# Replacements in a minibinder against regulatory protein TetR

The target is regulatory protein TetR from Mycobacteriales, or possibly one domain of it.

Target sequence: MGRRPGFDAAQVIAVSRNLFWSRGFDAVSVSDVEAATGLSRSSLYHAFGSMRGLFDAAVNDYLDNVVRPRLSALRGDDVDGDALPDYLRGLSAAIEHLERSDAPTGCLLIGTASGTLATDDTIRRVIADYHAELLAAITRGVRARYPSDTDPEVSARATAITGAVVAAMTLARVDSAAAVDLVDVTLATLR

Starting binder sequence: MEKLKVVLQLKSVKEFLDFLVKNVPDPESEEAERLVYFFLFFHGSPDGKSYTVKDILKMFRELK

Nothing here is measured in a laboratory: every structure and every outcome is a computational prediction.

1. Binder Phe41 sits in helix 3, and its contacts are unknown because the starting design, the first baseline, cannot be placed reliably on the target. What does F41E do? Result: Predicted binding is reduced, and the baseline stays. The mutant's placement is also uncertain, so contacts cannot explain the cost of trading an aromatic ring for a negative charge.

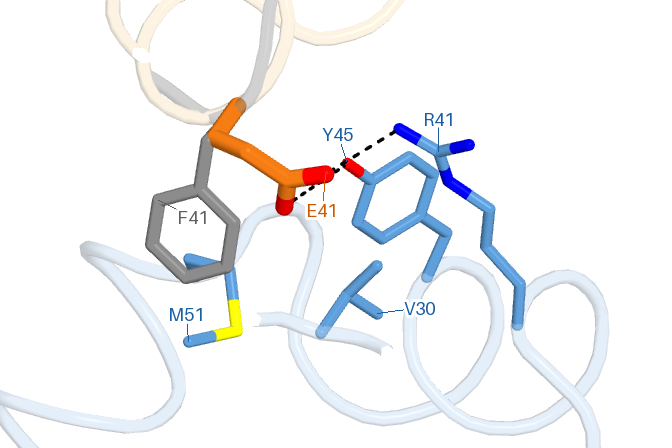
F41E near target Val30, Arg41, Tyr45 and Met51, with the old binder laid onto the new pose, the old side chain gray, the new one orange and target residues blue. Here and below, any dashes link polar atoms that lie close in one sampled model; a bond that most other predictions lack is treated as absent in the text.

2. Binder Arg34, also in helix 3, has no known partner in the baseline. What follows when R34E reverses its charge? Result: Predicted binding is essentially unchanged. The mutant still has no dependable position on the target, and the replacement is not kept.

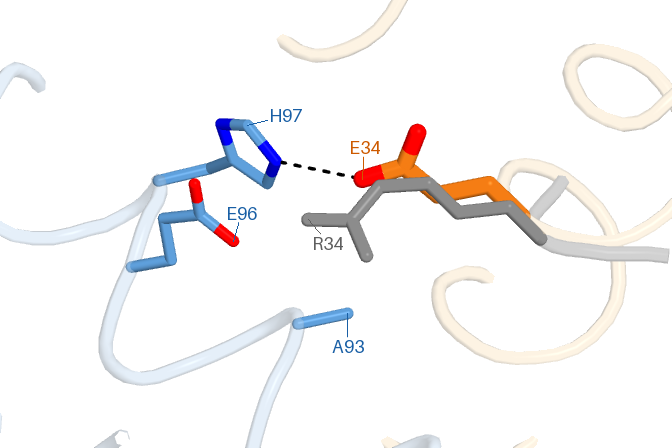
R34E with target Ala93, Glu96 and His97.

3. S45N puts an amide in place of the hydroxyl of binder Ser45, a loop residue whose contacts are uncertain. How does this mutant compare? Result: Predicted affinity is about the same, so the baseline stands. Asn45 forms a hydrogen bond to target Ser72, but this brings no evident advantage.

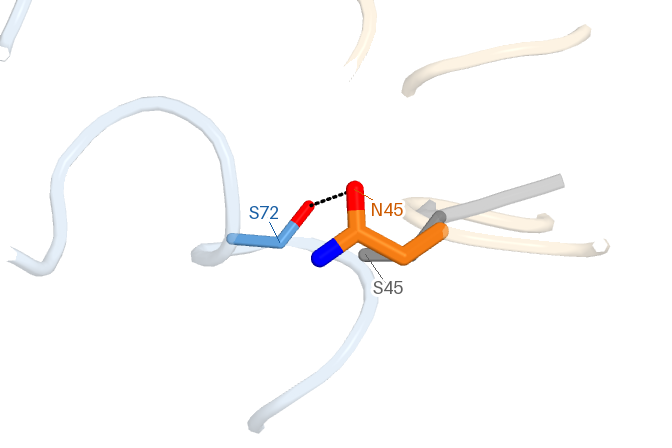
S45N with target Ser72.

4. R34E/G44A pairs the helix 3 charge reversal with an added methyl group in a binder loop. Neither original residue has contacts that can be assigned. What is the effect? Result: Predicted affinity decreases, and the pair is dropped. The binding mode remains unresolved. Since R34E alone is neutral, G44A is the likelier cause, perhaps because the loop needs glycine's backbone freedom.

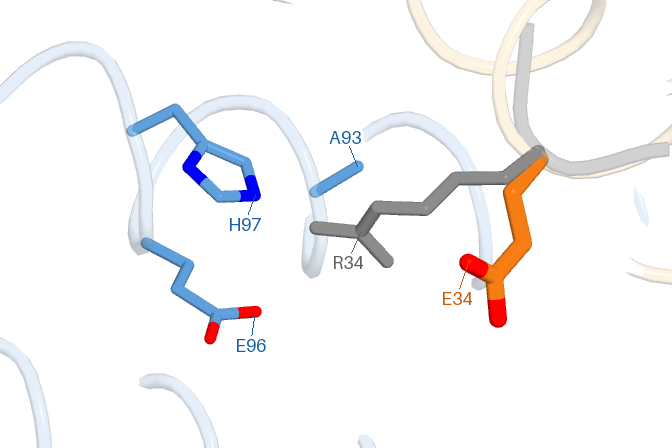
R34E in the double mutant, with target Ala93, Glu96 and His97.

5. E2D/L4Y shortens binder Glu2, in a loop, and puts an aromatic ring in place of Leu4, in helix 1. Neither has a known partner in the baseline. What is the effect? Result: The mutant is predicted to bind far more tightly and becomes the baseline. It now has a well-defined position, where Asp2 forms a salt bridge with target Arg100 and Tyr4 rests against target His97. These contacts may anchor the binder's N-terminal end, but neither replacement is tested alone here.

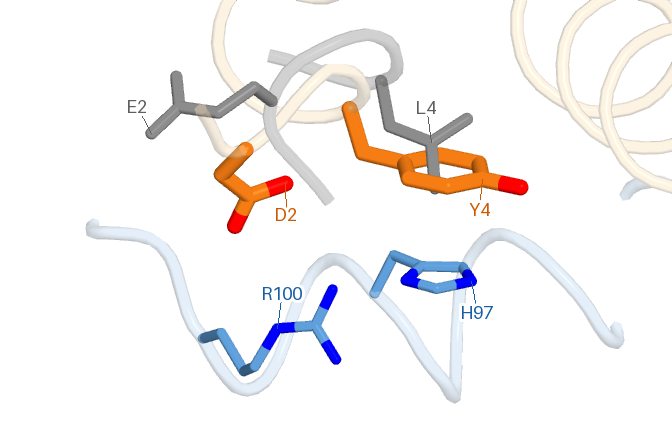
E2D/L4Y with target His97 and Arg100.

6. In the baseline, binder Phe41 nestles among target Arg70, Tyr87, Gly90, Leu91 and Ala94. How does F41V fare? Result: Predicted affinity is far lower, and Phe41 stays. The mutant can no longer be placed with confidence. Valine is hydrophobic but probably too short to fill the hollow over target Gly90, and its branched shape is also less suited to a helix.

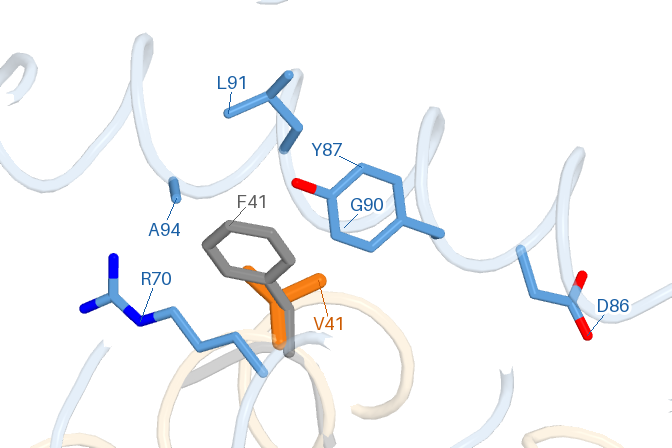
F41V laid onto the earlier design's pose, with target Arg70, Asp86, Tyr87, Gly90, Leu91 and Ala94.

7. Binder Ser45 makes a hydrogen bond from its loop to target Ser72. What happens with S45H? Result: This replacement is expected to hurt and is set aside. His45 still touches target Ser72, but the hydrogen bond is gone. That loss may be the reason, since the neutral Asn45 replacement does form such a bond, although on an earlier baseline.

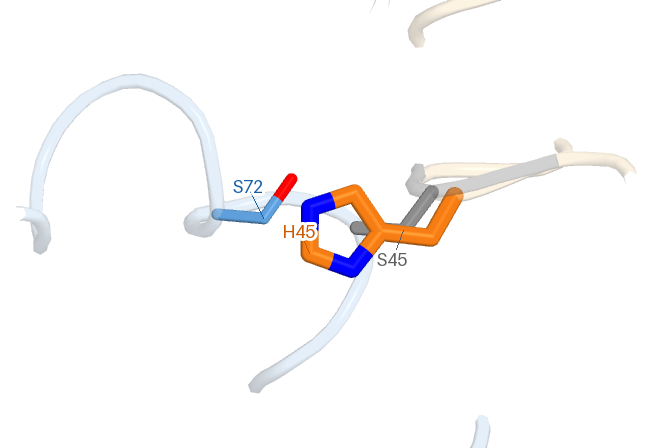
S45H with target Ser72.

8. Binder Pro25 lies in a loop with no lasting target contact, while binder Arg34 lies against target Ala93 and forms a salt bridge with target Glu96. What does P25K/R34S do? Result: Predicted binding is roughly unchanged, and neither replacement is kept. Lys25 finds no steady partner, and Ser34 only grazes target Ala93 and His97. Elsewhere, binder Tyr4 gains a hydrogen bond to target His97, and binder Phe42 settles against target Arg70 and Ala94. The salt bridge may contribute little, or these gains may offset its loss.

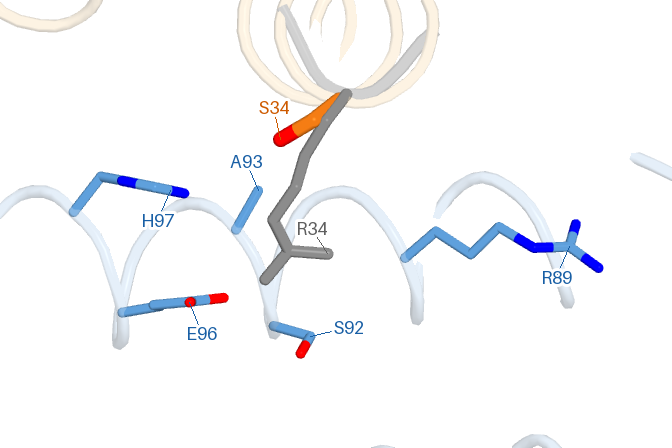
R34S with target Arg89, Ser92, Ala93, Glu96 and His97.

9. Binder Tyr4, in helix 1, leans on target His97. What follows when Y4F removes its hydroxyl? Result: Predicted affinity stays about level, and the baseline keeps Tyr4. Phe4 preserves the contact with target His97, which binder Phe38 now also reaches. The hydroxyl therefore appears dispensable.

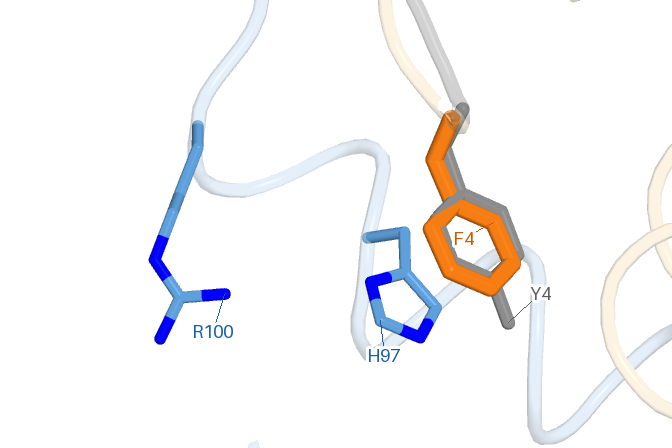
Y4F with target His97 and Arg100.

10. Binder Phe42, in helix 3, only brushes target Arg70. How does F42M compare? Result: Predicted binding is improved, making this mutant the baseline. Met42 fits against target Arg70 and Leu98, although binder Leu8 loses its own contact with that leucine. The flexible, nonpolar methionine probably follows this surface more closely than a rigid ring can.

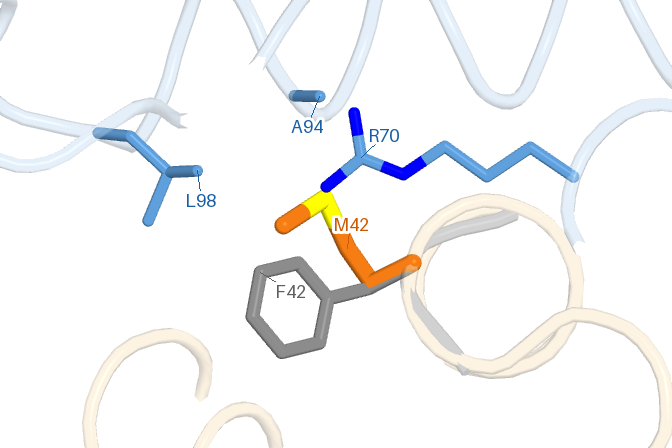
F42M with target Arg70, Ala94 and Leu98.

11. Binder Ser50 is a loop residue with no consistent target contact. What does S50V do? Result: Predicted affinity increases, and the replacement joins the baseline. Val50 lies against target Ser72 and Ala73, and nearby binder Thr52 gains a contact with target Asp80. Valine's methyl groups plausibly cover these small target residues and help seat the loop.

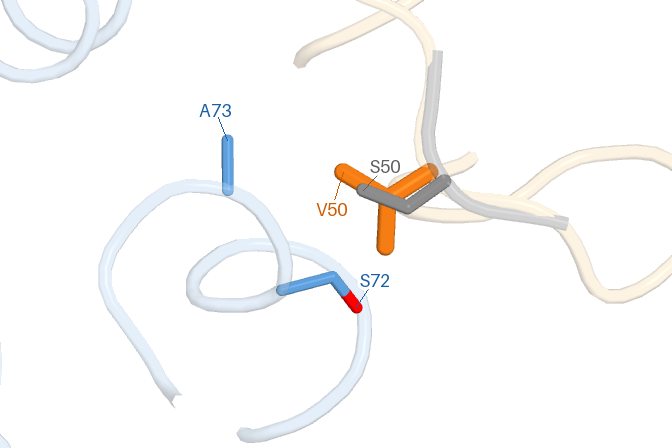
S50V with target Ser72 and Ala73.

12. Binder Val53, in helix 4, sits against target Asp86. What happens when V53K brings a positive charge near this acidic residue? Result: The mutant is predicted to bind more weakly, so Val53 remains. Lys53 makes only a glancing contact with target Asp86 and forms no salt bridge. It seems to give up valine's close fit without being positioned to pair the charges.

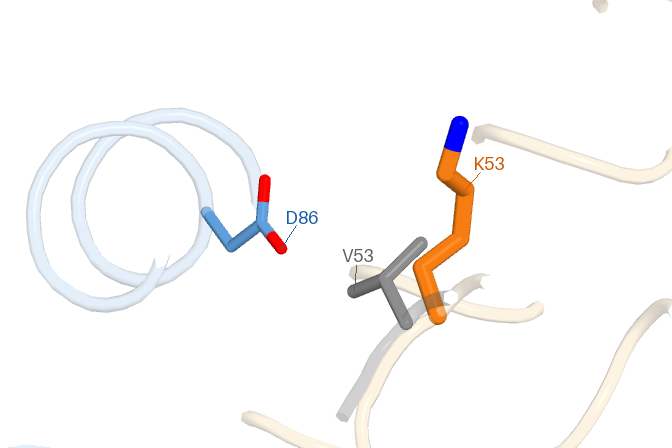
V53K with target Asp86.

13. The ring of binder Phe41 is still surrounded by target Arg70, Tyr87, Gly90, Leu91 and Ala94. How does F41A fare? Result: Predicted binding is greatly reduced, and the baseline stands. Ala41 touches target Gly90 and makes a backbone hydrogen bond to target Arg70, but the ring's other contacts disappear. Binder Thr52 also parts from target Asp80. Taken with the valine and glutamate mutants, this suggests that the site needs a large nonpolar side chain.

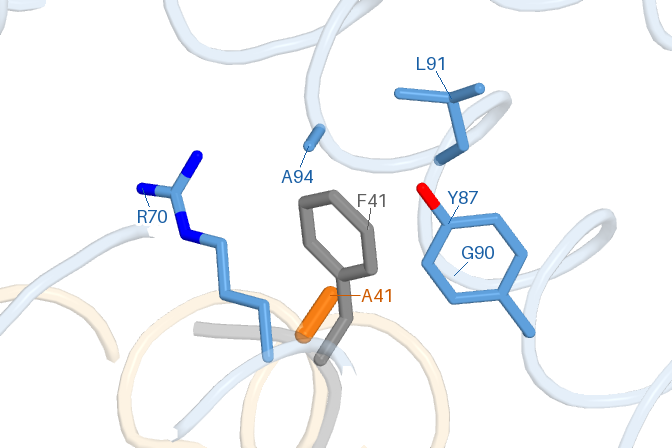
F41A with target Arg70, Tyr87, Gly90, Leu91 and Ala94.

14. Binder Tyr4 contacts target His97, and binder Lys54, in helix 4, forms a salt bridge with target Asp82. What is the effect of Y4L/K54E? Result: Predicted affinity decreases sharply, and the pair is dropped. Leu4 still meets target His97, while Glu54 has no stable partner. Binder Phe38 gains a contact with target His97, but both it and binder Met42 lose target Leu98. Repulsion between Glu54 and target Asp82 could contribute, as could losing the ring at position 4, and this mutant cannot separate the two.

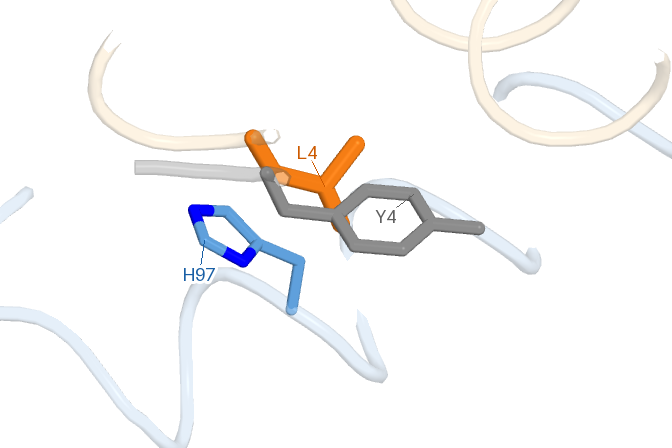
Y4L in the double mutant, with target His97.

15. In binder helix 3, Tyr37 lies along target Asp86 and Arg89, and Met42 meets target Arg70 and Leu98. What does Y37R/M42D do? Result: The mutant is predicted to bind far more weakly and is not carried forward. Its position on the target becomes uncertain. Arg37 might be repelled by target Arg89, and Asp42 would put a short, charged side chain near the nonpolar target Leu98. Either replacement or both could be responsible.

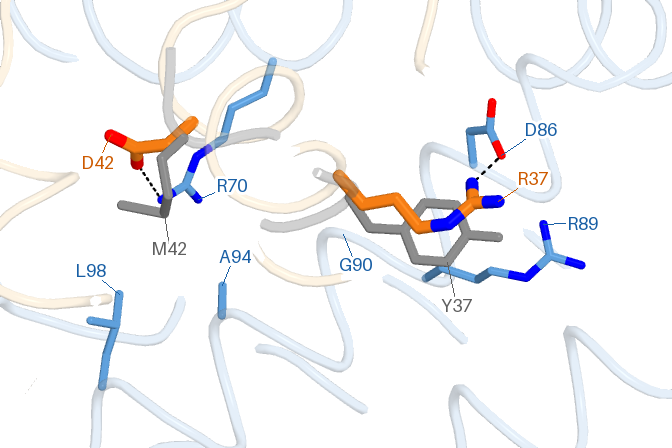
Y37R/M42D with target Arg70, Asp86, Arg89, Gly90, Ala94 and Leu98.

The best design overall is mutant 11, which carries E2D/L4Y/F42M/S50V relative to the start. Its interface is modelled with confidence, and its predicted affinity is far higher than that of the starting design.

Final binder sequence: MDKYKVVLQLKSVKEFLDFLVKNVPDPESEEAERLVYFFLFMHGSPDGKVYTVKDILKMFRELK

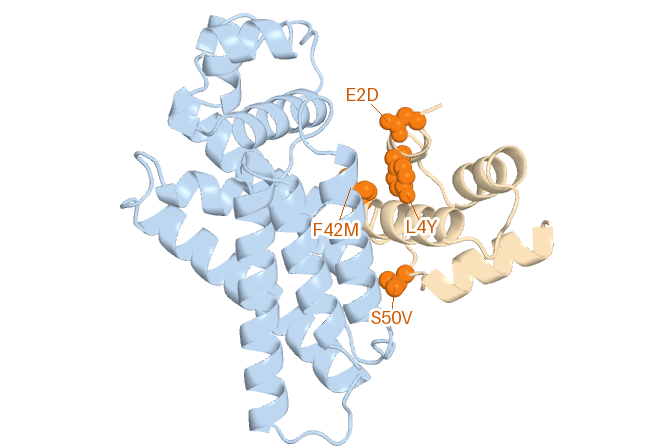
The whole final complex, with the target pale blue, the binder pale orange and the side chains of E2D/L4Y/F42M/S50V as orange spheres.

Against this target, the predictions favor an aromatic and nonpolar face on binder helix 3. The clearest preference is for a large ring at position 41, lying over target Gly90 among Arg70, Tyr87, Leu91 and Ala94. Beside it, flexible methionine is favored over phenylalanine at position 42. Binder Tyr37 covers target Asp86 and Arg89, and binder Phe38 covers target Ala93, Ala94 and Leu98, though neither is tested alone.

Around this core, the favored design places an aromatic residue at binder position 4 against target His97, with tyrosine and phenylalanine about equal, and binder Leu8 against target Leu98. Compact valines suit binder position 50, next to target Ser72 and Ala73, and position 53, next to target Asp86. Between them, binder Thr52 meets target Asp80. The predictions also lean toward a small hydrogen-bonding residue at binder position 45 and, less certainly, glycine at 44.

The case for salt bridges is less clear. Binder Lys54 pairs with target Asp82 and may be worth preserving. The bridge from binder Arg34 to target Glu96 appears replaceable, and the one from binder Asp2 to target Arg100 is not among the final contacts. The predictions argue against shrinking or charging position 41, against histidine at 45 or lysine at 53, and against the combinations Y4L/K54E and Y37R/M42D.